# Interface substitutions in a nanobody designed against a DUF3168 protein

The starting design is a nanobody with no reliably predicted position on its target, a DUF3168 domain-containing protein from Oscillospiraceae. All structures and binding effects here are computed rather than measured.

Target sequence: MKEPKDVRAILTATGLPVAYRMWEEGKSPDPPFCVYYAGQANNMAADGVVYFSAQRYTIELYTDAKEPETEALVERALTAAGIYWTKDETYIESEHMHEIIYEIEV

Starting nanobody: QVQLQESGGGLVQPGGSLRLSCAASGTTIELAFLGWYRQAPGKERELVASIRPTGLKSYAESVEGRFTISRDNVKNTLYLQMNSLKPEDTAMYYCRDRSDFSWGQGTQVTVSS

Backbone model:
């Protein structure tokens, strides 16, 4: 069993469509949907915070309007799994979508 | 080993402009998912702008319409053009690959009259 499957299982349980790294061209669903991908594990002491080394993931949630309830689905699933997360939000003007970015460690 | 080095910060008056640069080595920025982050004193670091390998750009609401992210694949350099600067833009600015959790020293931007 691989670490990406564990994150996928957590995200799939939300009921949102989920893909690893990217959707195939022309096959992305309408928002809301998620994409996730593994990051490099690094020494996390560089900003004065020390973590145990573990696998890092980025989760991108896309919505076509500001949807706090949809964001809460992802956040509650991560919190229930005991996963620390941080959150940023940007807007993709060309796609008219909100992009909510969670960085996690499992 | 990927290394990112920020430059171009400085002191500027409100309404002014600055262009930040991020020189990359050990990676090809054309293929990377890059972003600019900032951290003001006493605040958490926040994502300000990002650019995907496809060239798709996104911005935080607080800077939309004032900041422009771009890259030069020949120089392997990421840029942040900051226009109409406000005192609340005062922060240390960092560039980062979104999949990398290491941070450089950053470049200070100070907007004051």
């Amino acid at each position: 069993m691989k670490e990406p499957k564990d994150v996928r299982a957590i995200l799939t349980a939300t009921g949102l469509p989920v893909a690893y790294r990217m959707w195939e061209e022309g096959k992305s669903p309408d928002p809301p949907f998620c994409v996730y991908y593994a990051g490099q594990a690094n020494n996390m002491a560089a900003d004065g915070v020390v973590y145990f080394s573990a696998q890092r993931y980025t989760i991108e949630l896309y919505t076509d309007a500001k949807e706090p309830e949809t964001e809460a689905l992802v956040e509650r699933a991560l919190t229930a799994a005991g996963i620390y997360w941080t959150k940023d939000e940007t807007y993709i003007e060309s796609e008219h979508m909100h992009e909510i970015i969670y960085e996690i460690e499992v | 080993q990927v290394q990112l080095q920020e430059s171009g910060g400085g002191l500027v008056q409100p309404g002014g402009s600055l262009r930040l640069s991020c020189a990359a080595s050990g990676t090809t920025i054309e293929l990377a998912f890059l972003g600019w982050y900032r951290q003001a004193p006493g605040k958490e670091r926040e994502l300000v702008a990002s650019i995907r390998p496809t060239g798709l750009k996104s911005y935080a609401e607080s800077v939309e319409g004032r900041f422009t992210i771009s890259r030069d694949n020949v120089k392997n350099t990421l840029y942040l053009q900051m226009n109409s600067l406000k005192p609340e833009d005062t922060a240390m600015y960092y560039c980062r690959d979104r999949s990398d959790f290491s941070w450089g020293q950053g470049t200070q931007v100070t907007v004051s009259s």

Numbering runs sequentially along each chain, without an antibody scheme. Each mutant is made from and compared with the current lead, initially the starting design.

## 1. Ser58His

Ser58, in the binder's CDR2, has no assignable contacts. The Ser58His mutant shows diminished predicted binding and is dropped. Its position is also uncertain, so no contact explains the decline.

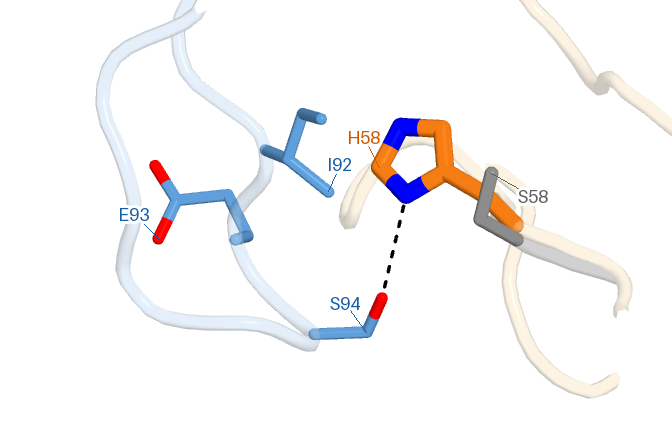
Ser58His near target Ile92, Glu93 and Ser94, with the old binder superposed on the new pose (old side chain gray, new orange, target residues blue). Each close-up shows one of several predicted models, with close polar atoms joined by dashes; the text goes by what most predictions agree on, which may be fewer bonds.

## 2. Arg52Lys

Arg52, also in CDR2, likewise has no defined partners. Arg52Lys likely favors complex formation and gives the new lead. The nanobody now takes a definite position, with Lys52 forming salt bridges to target Glu60 and Glu99 and a hydrogen bond to Tyr62. Its compact ammonium group may fit this acidic patch better than arginine's broad guanidinium.

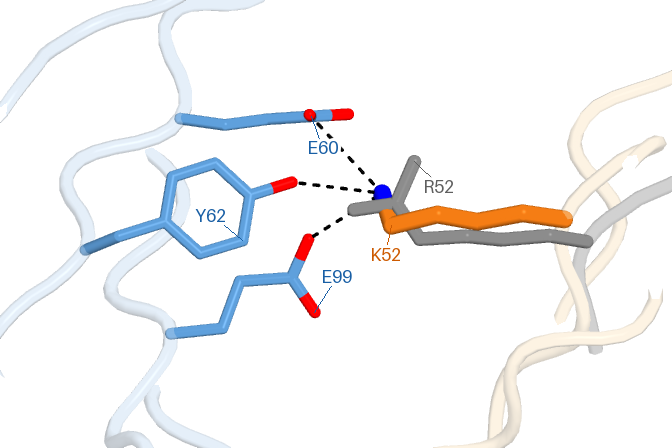
Arg52Lys with target Glu60, Tyr62 and Glu99.

## 3. Asp100Tyr

Asp100, in CDR3, grazes the target loop residue Gln40. The Asp100Tyr change does not appreciably alter predicted affinity and is not kept. Tyrosine hydrogen-bonds to Gln40 and rests against it and Asn42, but binder Arg98 loses its packing on target Ile101, perhaps cancelling the gain.

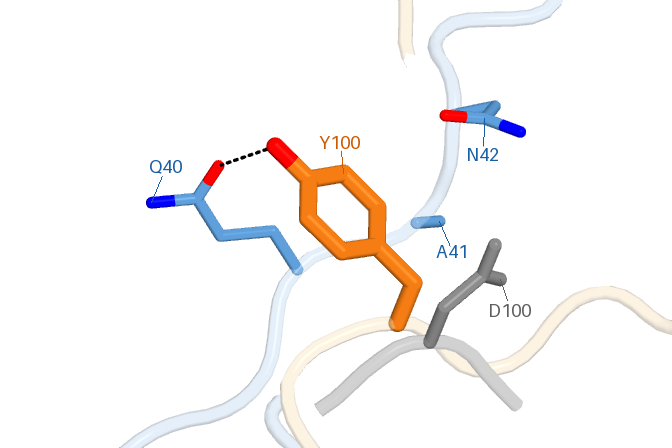
Asp100Tyr with target Gln40, Ala41 and Asn42.

## 4. Ser58Gly

In the current lead, Ser58 hydrogen-bonds to target Thr90 and Glu99 and lies against Ile92. Predicted binding is enhanced in the Ser58Gly mutant, which becomes the lead. Glycine gives up those bonds and only brushes target residues 90–92. Since histidine fared poorly here, tight space or a need for backbone flexibility may outweigh side-chain bonding.

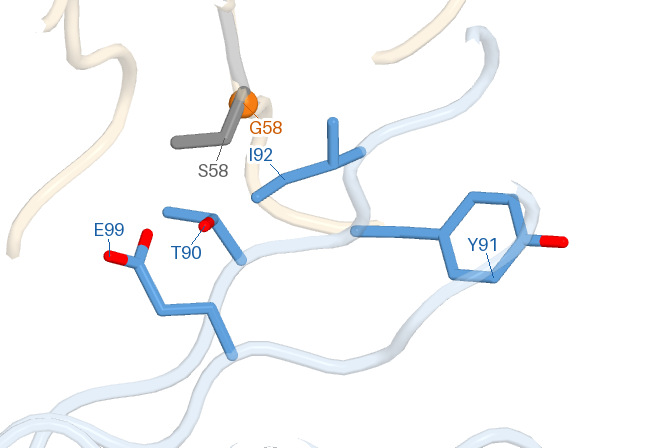
Ser58Gly with target Thr90, Tyr91, Ile92 and Glu99.

## 5. Lys57Ile

Lys57, in CDR2, makes marginal contact with target Tyr91, Ile92 and Glu93. Lys57Ile likely leaves complex formation unaffected, and the lead stands. Isoleucine is equally peripheral, suggesting that the charge contributes little. Binder Arg98 gains packing on target Thr58 without evident benefit.

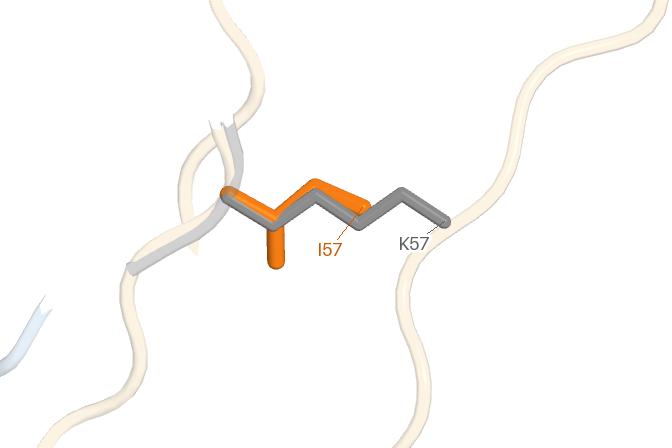
Lys57Ile, with no target residue close enough to draw.

## 6. Phe33Asn + Lys57Ile

Phe33, in CDR1, packs against target Arg21 and Tyr37, while Lys57 skims residues 91–93. Together the substitutions increase predicted affinity, and both are carried forward. Asn33 hydrogen-bonds to Tyr37, Ile57 stays peripheral, and binder Arg98 no longer rests on Tyr37. Because Lys57Ile alone was neutral, Asn33 probably supplies the gain, a small polar group perhaps fitting beside Tyr37 better than a ring.

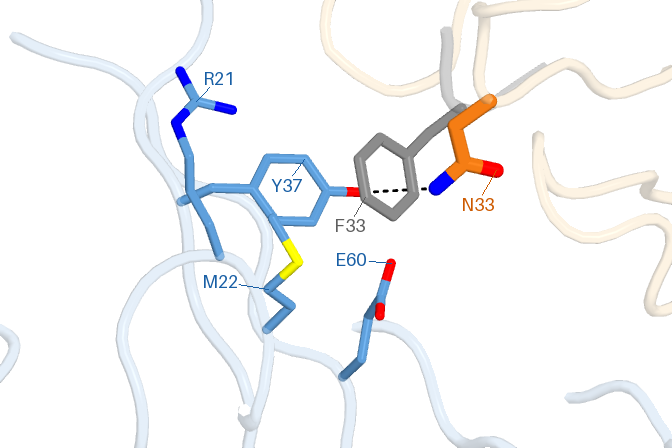
Phe33Asn with target Arg21, Met22, Tyr37 and Glu60.

## 7. Tyr59Lys

Tyr59, in CDR2, shares a backbone hydrogen bond with the target strand at Tyr91. Predicted binding is preserved in the Tyr59Lys mutant, which is not adopted. Lysine keeps the bond, as expected of an interaction that needs no particular side chain.

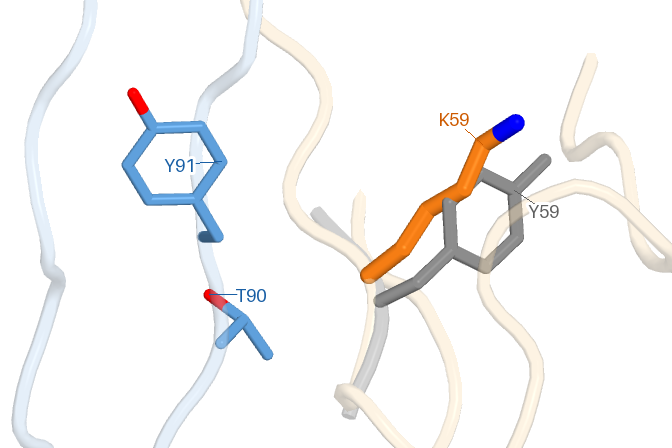
Tyr59Lys with target Thr90 and Tyr91.

## 8. Asp100Ile + Phe101Tyr

In CDR3, Asp100 lightly contacts target Ala41, while Phe101 lies against Gly39, Arg56, Tyr57 and Glu103. The pair likely disfavors complex formation strongly and is discarded. Ile100 only grazes Gln40, and Tyr101 retains just the packing on Arg56. The ring's lost contacts may explain the decline, but either substitution could be responsible.

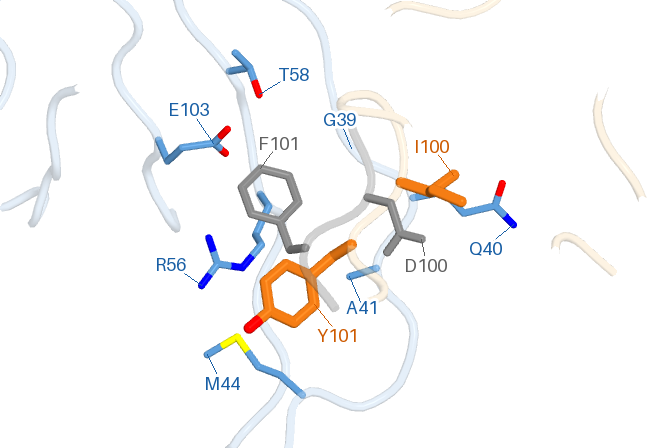
Asp100Ile + Phe101Tyr with target residues including Gly39, Gln40, Ala41, Arg56 and Glu103.

## 9. Lys52Arg + Leu56Arg + Ser102Pro

Lys52 engages target Glu60, Glu99 and Tyr62, Leu56 of CDR2 packs on the target's Ile92 and Glu95, and Ser102 of CDR3 brushes Ala41. The combination sharply decreases predicted affinity and is rejected. The nanobody loses its defined position. Restoring Arg52 is a plausible cause, although replacing a hydrophobic contact or constraining CDR3 with proline could also contribute.

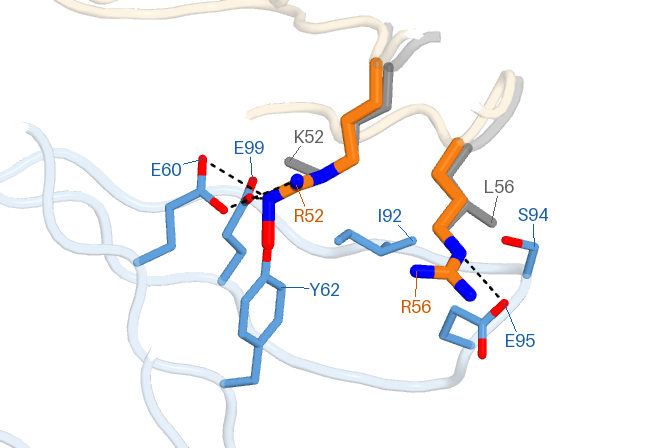
Lys52Arg + Leu56Arg with target Glu60, Tyr62, Ile92, Ser94, Glu95 and Glu99.

## 10. Ile57Met

Ile57 sits at the margin of target residues 91–93. The Ile57Met mutant preserves predicted binding, and isoleucine stays. Methionine makes the same faint contacts, so this position appears to tolerate charged, branched and flexible side chains alike.

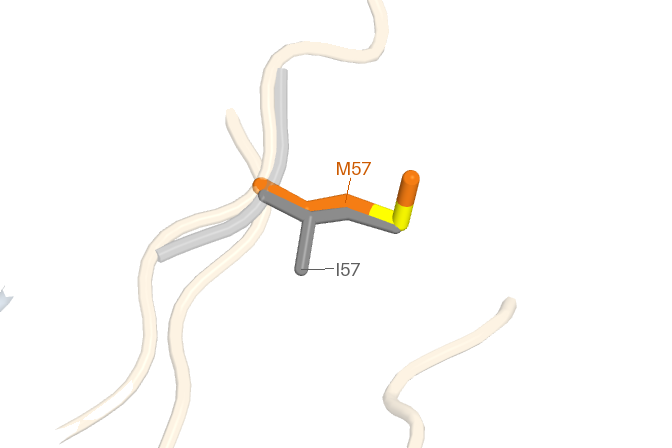
Ile57Met, with no target residue near enough to show.

## 11. Tyr59Lys + Ser99Arg + Phe101Tyr

Tyr59 bonds to the backbone of target Tyr91. In CDR3, Ser99 rests on target Tyr37 and pairs with the Gln40 backbone, while Phe101 contacts Gly39, Arg56, Tyr57 and Glu103. The triple substitution likely favors complex formation and becomes the lead.

Lys59 and Arg99 keep the earlier contacts, and Arg99 adds a hydrogen bond to the backbone of target Ala38. Tyr101 loses the contact with target Tyr57 but hydrogen-bonds to Thr58, including its backbone. Binder Arg98 trades its backbone bond to Thr58 for packing. The new bonds may secure CDR3, though no single substitution can be credited.

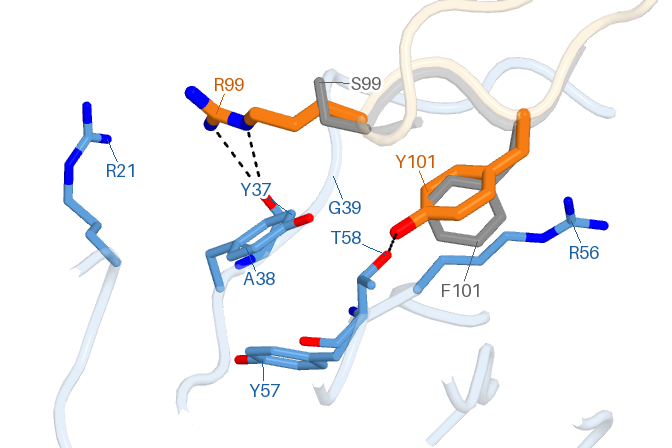
Ser99Arg + Phe101Tyr with target residues including Tyr37, Ala38, Gly39, Arg56 and Thr58.

## 12. Ile57Phe + Arg98Tyr

Ile57 skims target residues 91–93. Arg98, in CDR3, forms salt bridges with target Glu60 and Glu99 and packs on Thr58 and Ile101. The pair decreases predicted affinity and is not kept. Phe57 remains peripheral, while Tyr98 merely rests on target Glu103. Binder Lys52 loses its bond to Tyr62, and Arg99 its packing on Tyr37. The missing salt bridges probably outweigh new contacts from binder Asn33 to target Tyr37 and from Ser50 to Glu99.

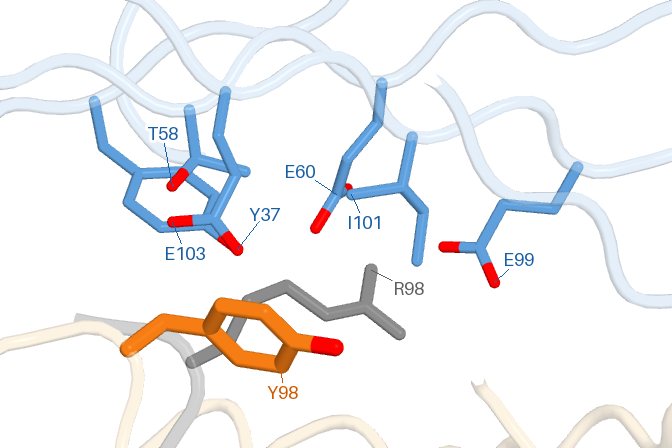
Arg98Tyr with target Tyr37, Thr58, Glu60, Glu99, Ile101 and Glu103.

## 13. Tyr101Phe

Tyr101 packs on target Gly39, Arg56 and Glu103 and hydrogen-bonds to Thr58. Predicted binding is preserved in the Tyr101Phe mutant, so the lead is unchanged. Phenylalanine keeps the packing without the bonds, suggesting that the ring matters more than the hydroxyl. With Tyr59Lys also neutral earlier, Arg99 becomes the likeliest source of the gain in mutant 11.

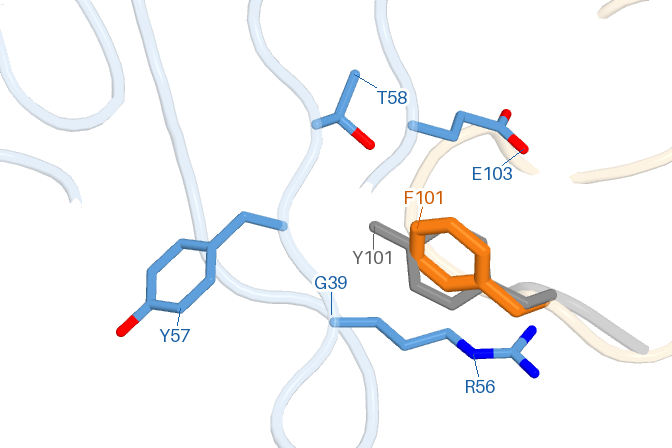
Tyr101Phe with target Gly39, Arg56, Tyr57, Thr58 and Glu103.

## 14. Arg98Gln

Arg98 pairs with target Glu60 and Glu99 while lying against Thr58 and Ile101. Arg98Gln likely disfavors complex formation, and arginine is retained. Glutamine makes only a backbone hydrogen bond to Thr58, and binder Lys52 again loses its bond to Tyr62. Both neutral replacements thus point to a need for a long, positively charged side chain here.

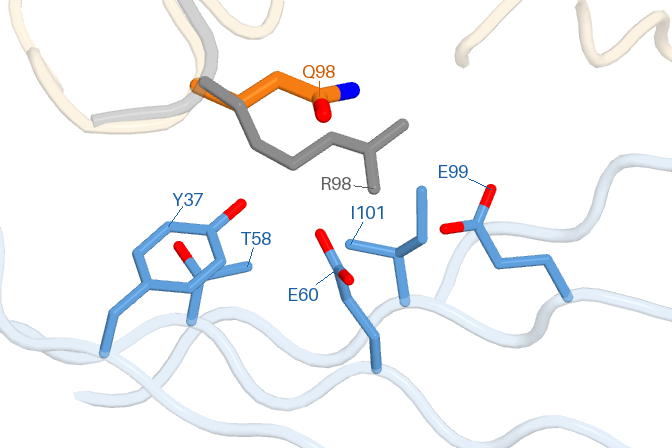
Arg98Gln with target Tyr37, Thr58, Glu60, Glu99 and Ile101.

## 15. Gly58Leu + Lys59Arg + Arg99Gln

Gly58 brushes target residues 90–92, Lys59 bonds to the Tyr91 backbone, and Arg99 engages target Tyr37, Ala38 and Gln40. These changes greatly decrease predicted affinity and are discarded. No reliable binding position remains. Crowding by Leu58 would fit the earlier preference for glycine, but the loss of Arg99 may also matter, and the three effects cannot be separated.

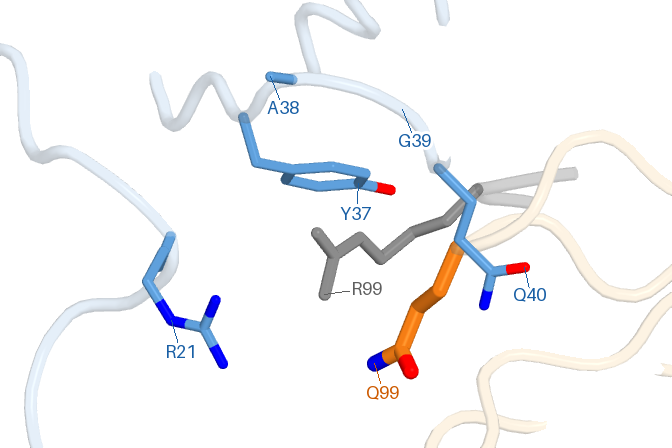
Arg99Gln with target Arg21, Tyr37, Ala38, Gly39 and Gln40, the mutant superposed on the earlier design's pose.

## 16. Lys52Arg + Lys59Tyr + Tyr101Phe

Lys52 engages target Glu60, Glu99 and Tyr62, Lys59 pairs with the Tyr91 backbone, and Tyr101 packs on Gly39, Arg56 and Glu103 while bonding to Thr58. Predicted binding is greatly diminished in this mutant, and the lead stands.

Arg52 and Tyr59 reproduce the earlier contacts. Phe101 loses the bonds to target Thr58, and binder Arg98 its packing there. These modest differences do not explain so large a decline. The exchanges at 59 and 101 were each neutral alone, which casts suspicion on Arg52, although a combined effect is possible.

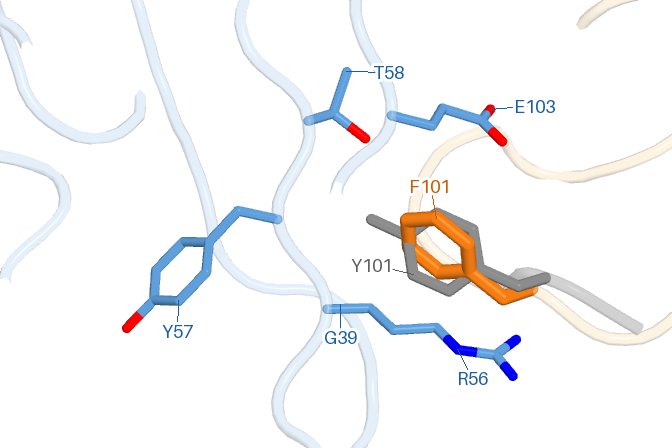
Tyr101Phe with target Gly39, Arg56, Tyr57, Thr58 and Glu103.

## 17. Asp100Tyr

Asp100 makes slight contact with target Gln40. In this background, Asp100Tyr likely disfavors complex formation and is not adopted. Tyrosine only grazes Gln40, while binder Arg98 and Arg99 lose their packing on target Thr58 and Tyr37, respectively. As in mutant 3, the ring seems to disturb its neighbors, this time without compensating contacts.

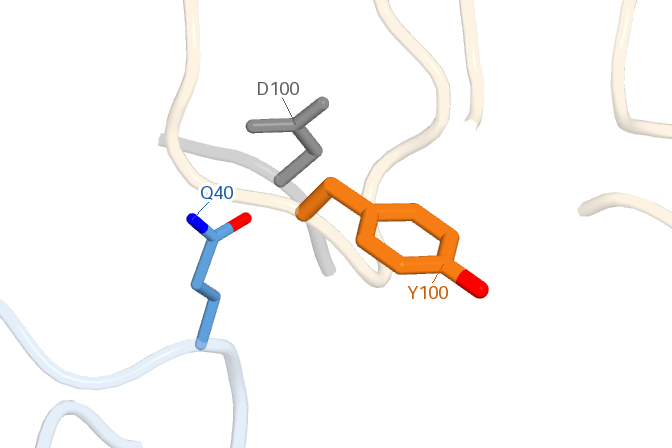
Asp100Tyr with target Gln40.

## The final design and what the target favors

The best design is mutant 11, which carries Phe33Asn + Arg52Lys + Lys57Ile + Ser58Gly + Tyr59Lys + Ser99Arg + Phe101Tyr. Its predicted binding far exceeds that of the start, and its interface is modelled with confidence.

Final nanobody: QVQLQESGGGLVQPGGSLRLSCAASGTTIELANLGWYRQAPGKERELVASIKPTGLIGKAESVEGRFTISRDNVKNTLYLQMNSLKPEDTAMYYCRDRRDYSWGQGTQVTVSS

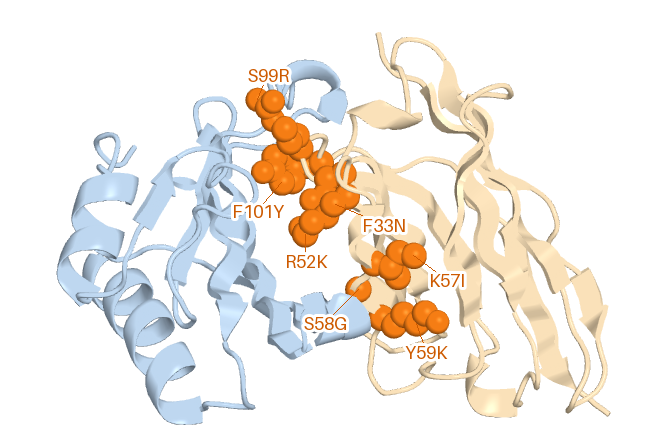
The final complex, with the target pale blue, the binder pale orange and side chains that differ from the start as orange spheres.

The predictions favor a binder that meets the target's acidic strand residues Glu60 and Glu99 with two positive charges, lysine at 52 and arginine at 98. In CDR2, they favor glycine at 58, whereas the peripheral position 57 and the backbone-bonded position 59 tolerate varied side chains. Near target Tyr37, asparagine at 33 and probably arginine at 99 are preferred. Position 101 suits either phenylalanine or tyrosine against target Gly39, Arg56 and Glu103.

Other modelled contacts were not tested in isolation. Binder Leu47 packs on target Asp88 and Thr90, Leu56 rests on Ile92 and Glu95, and Arg96 forms a salt bridge with Glu103. Binder Glu64 lies near target Glu93, a possible repulsion.

The predictions argue against arginine at binder position 52, bulky side chains at 58, neutral replacements at 98, and large or hydrophobic groups in place of Asp100.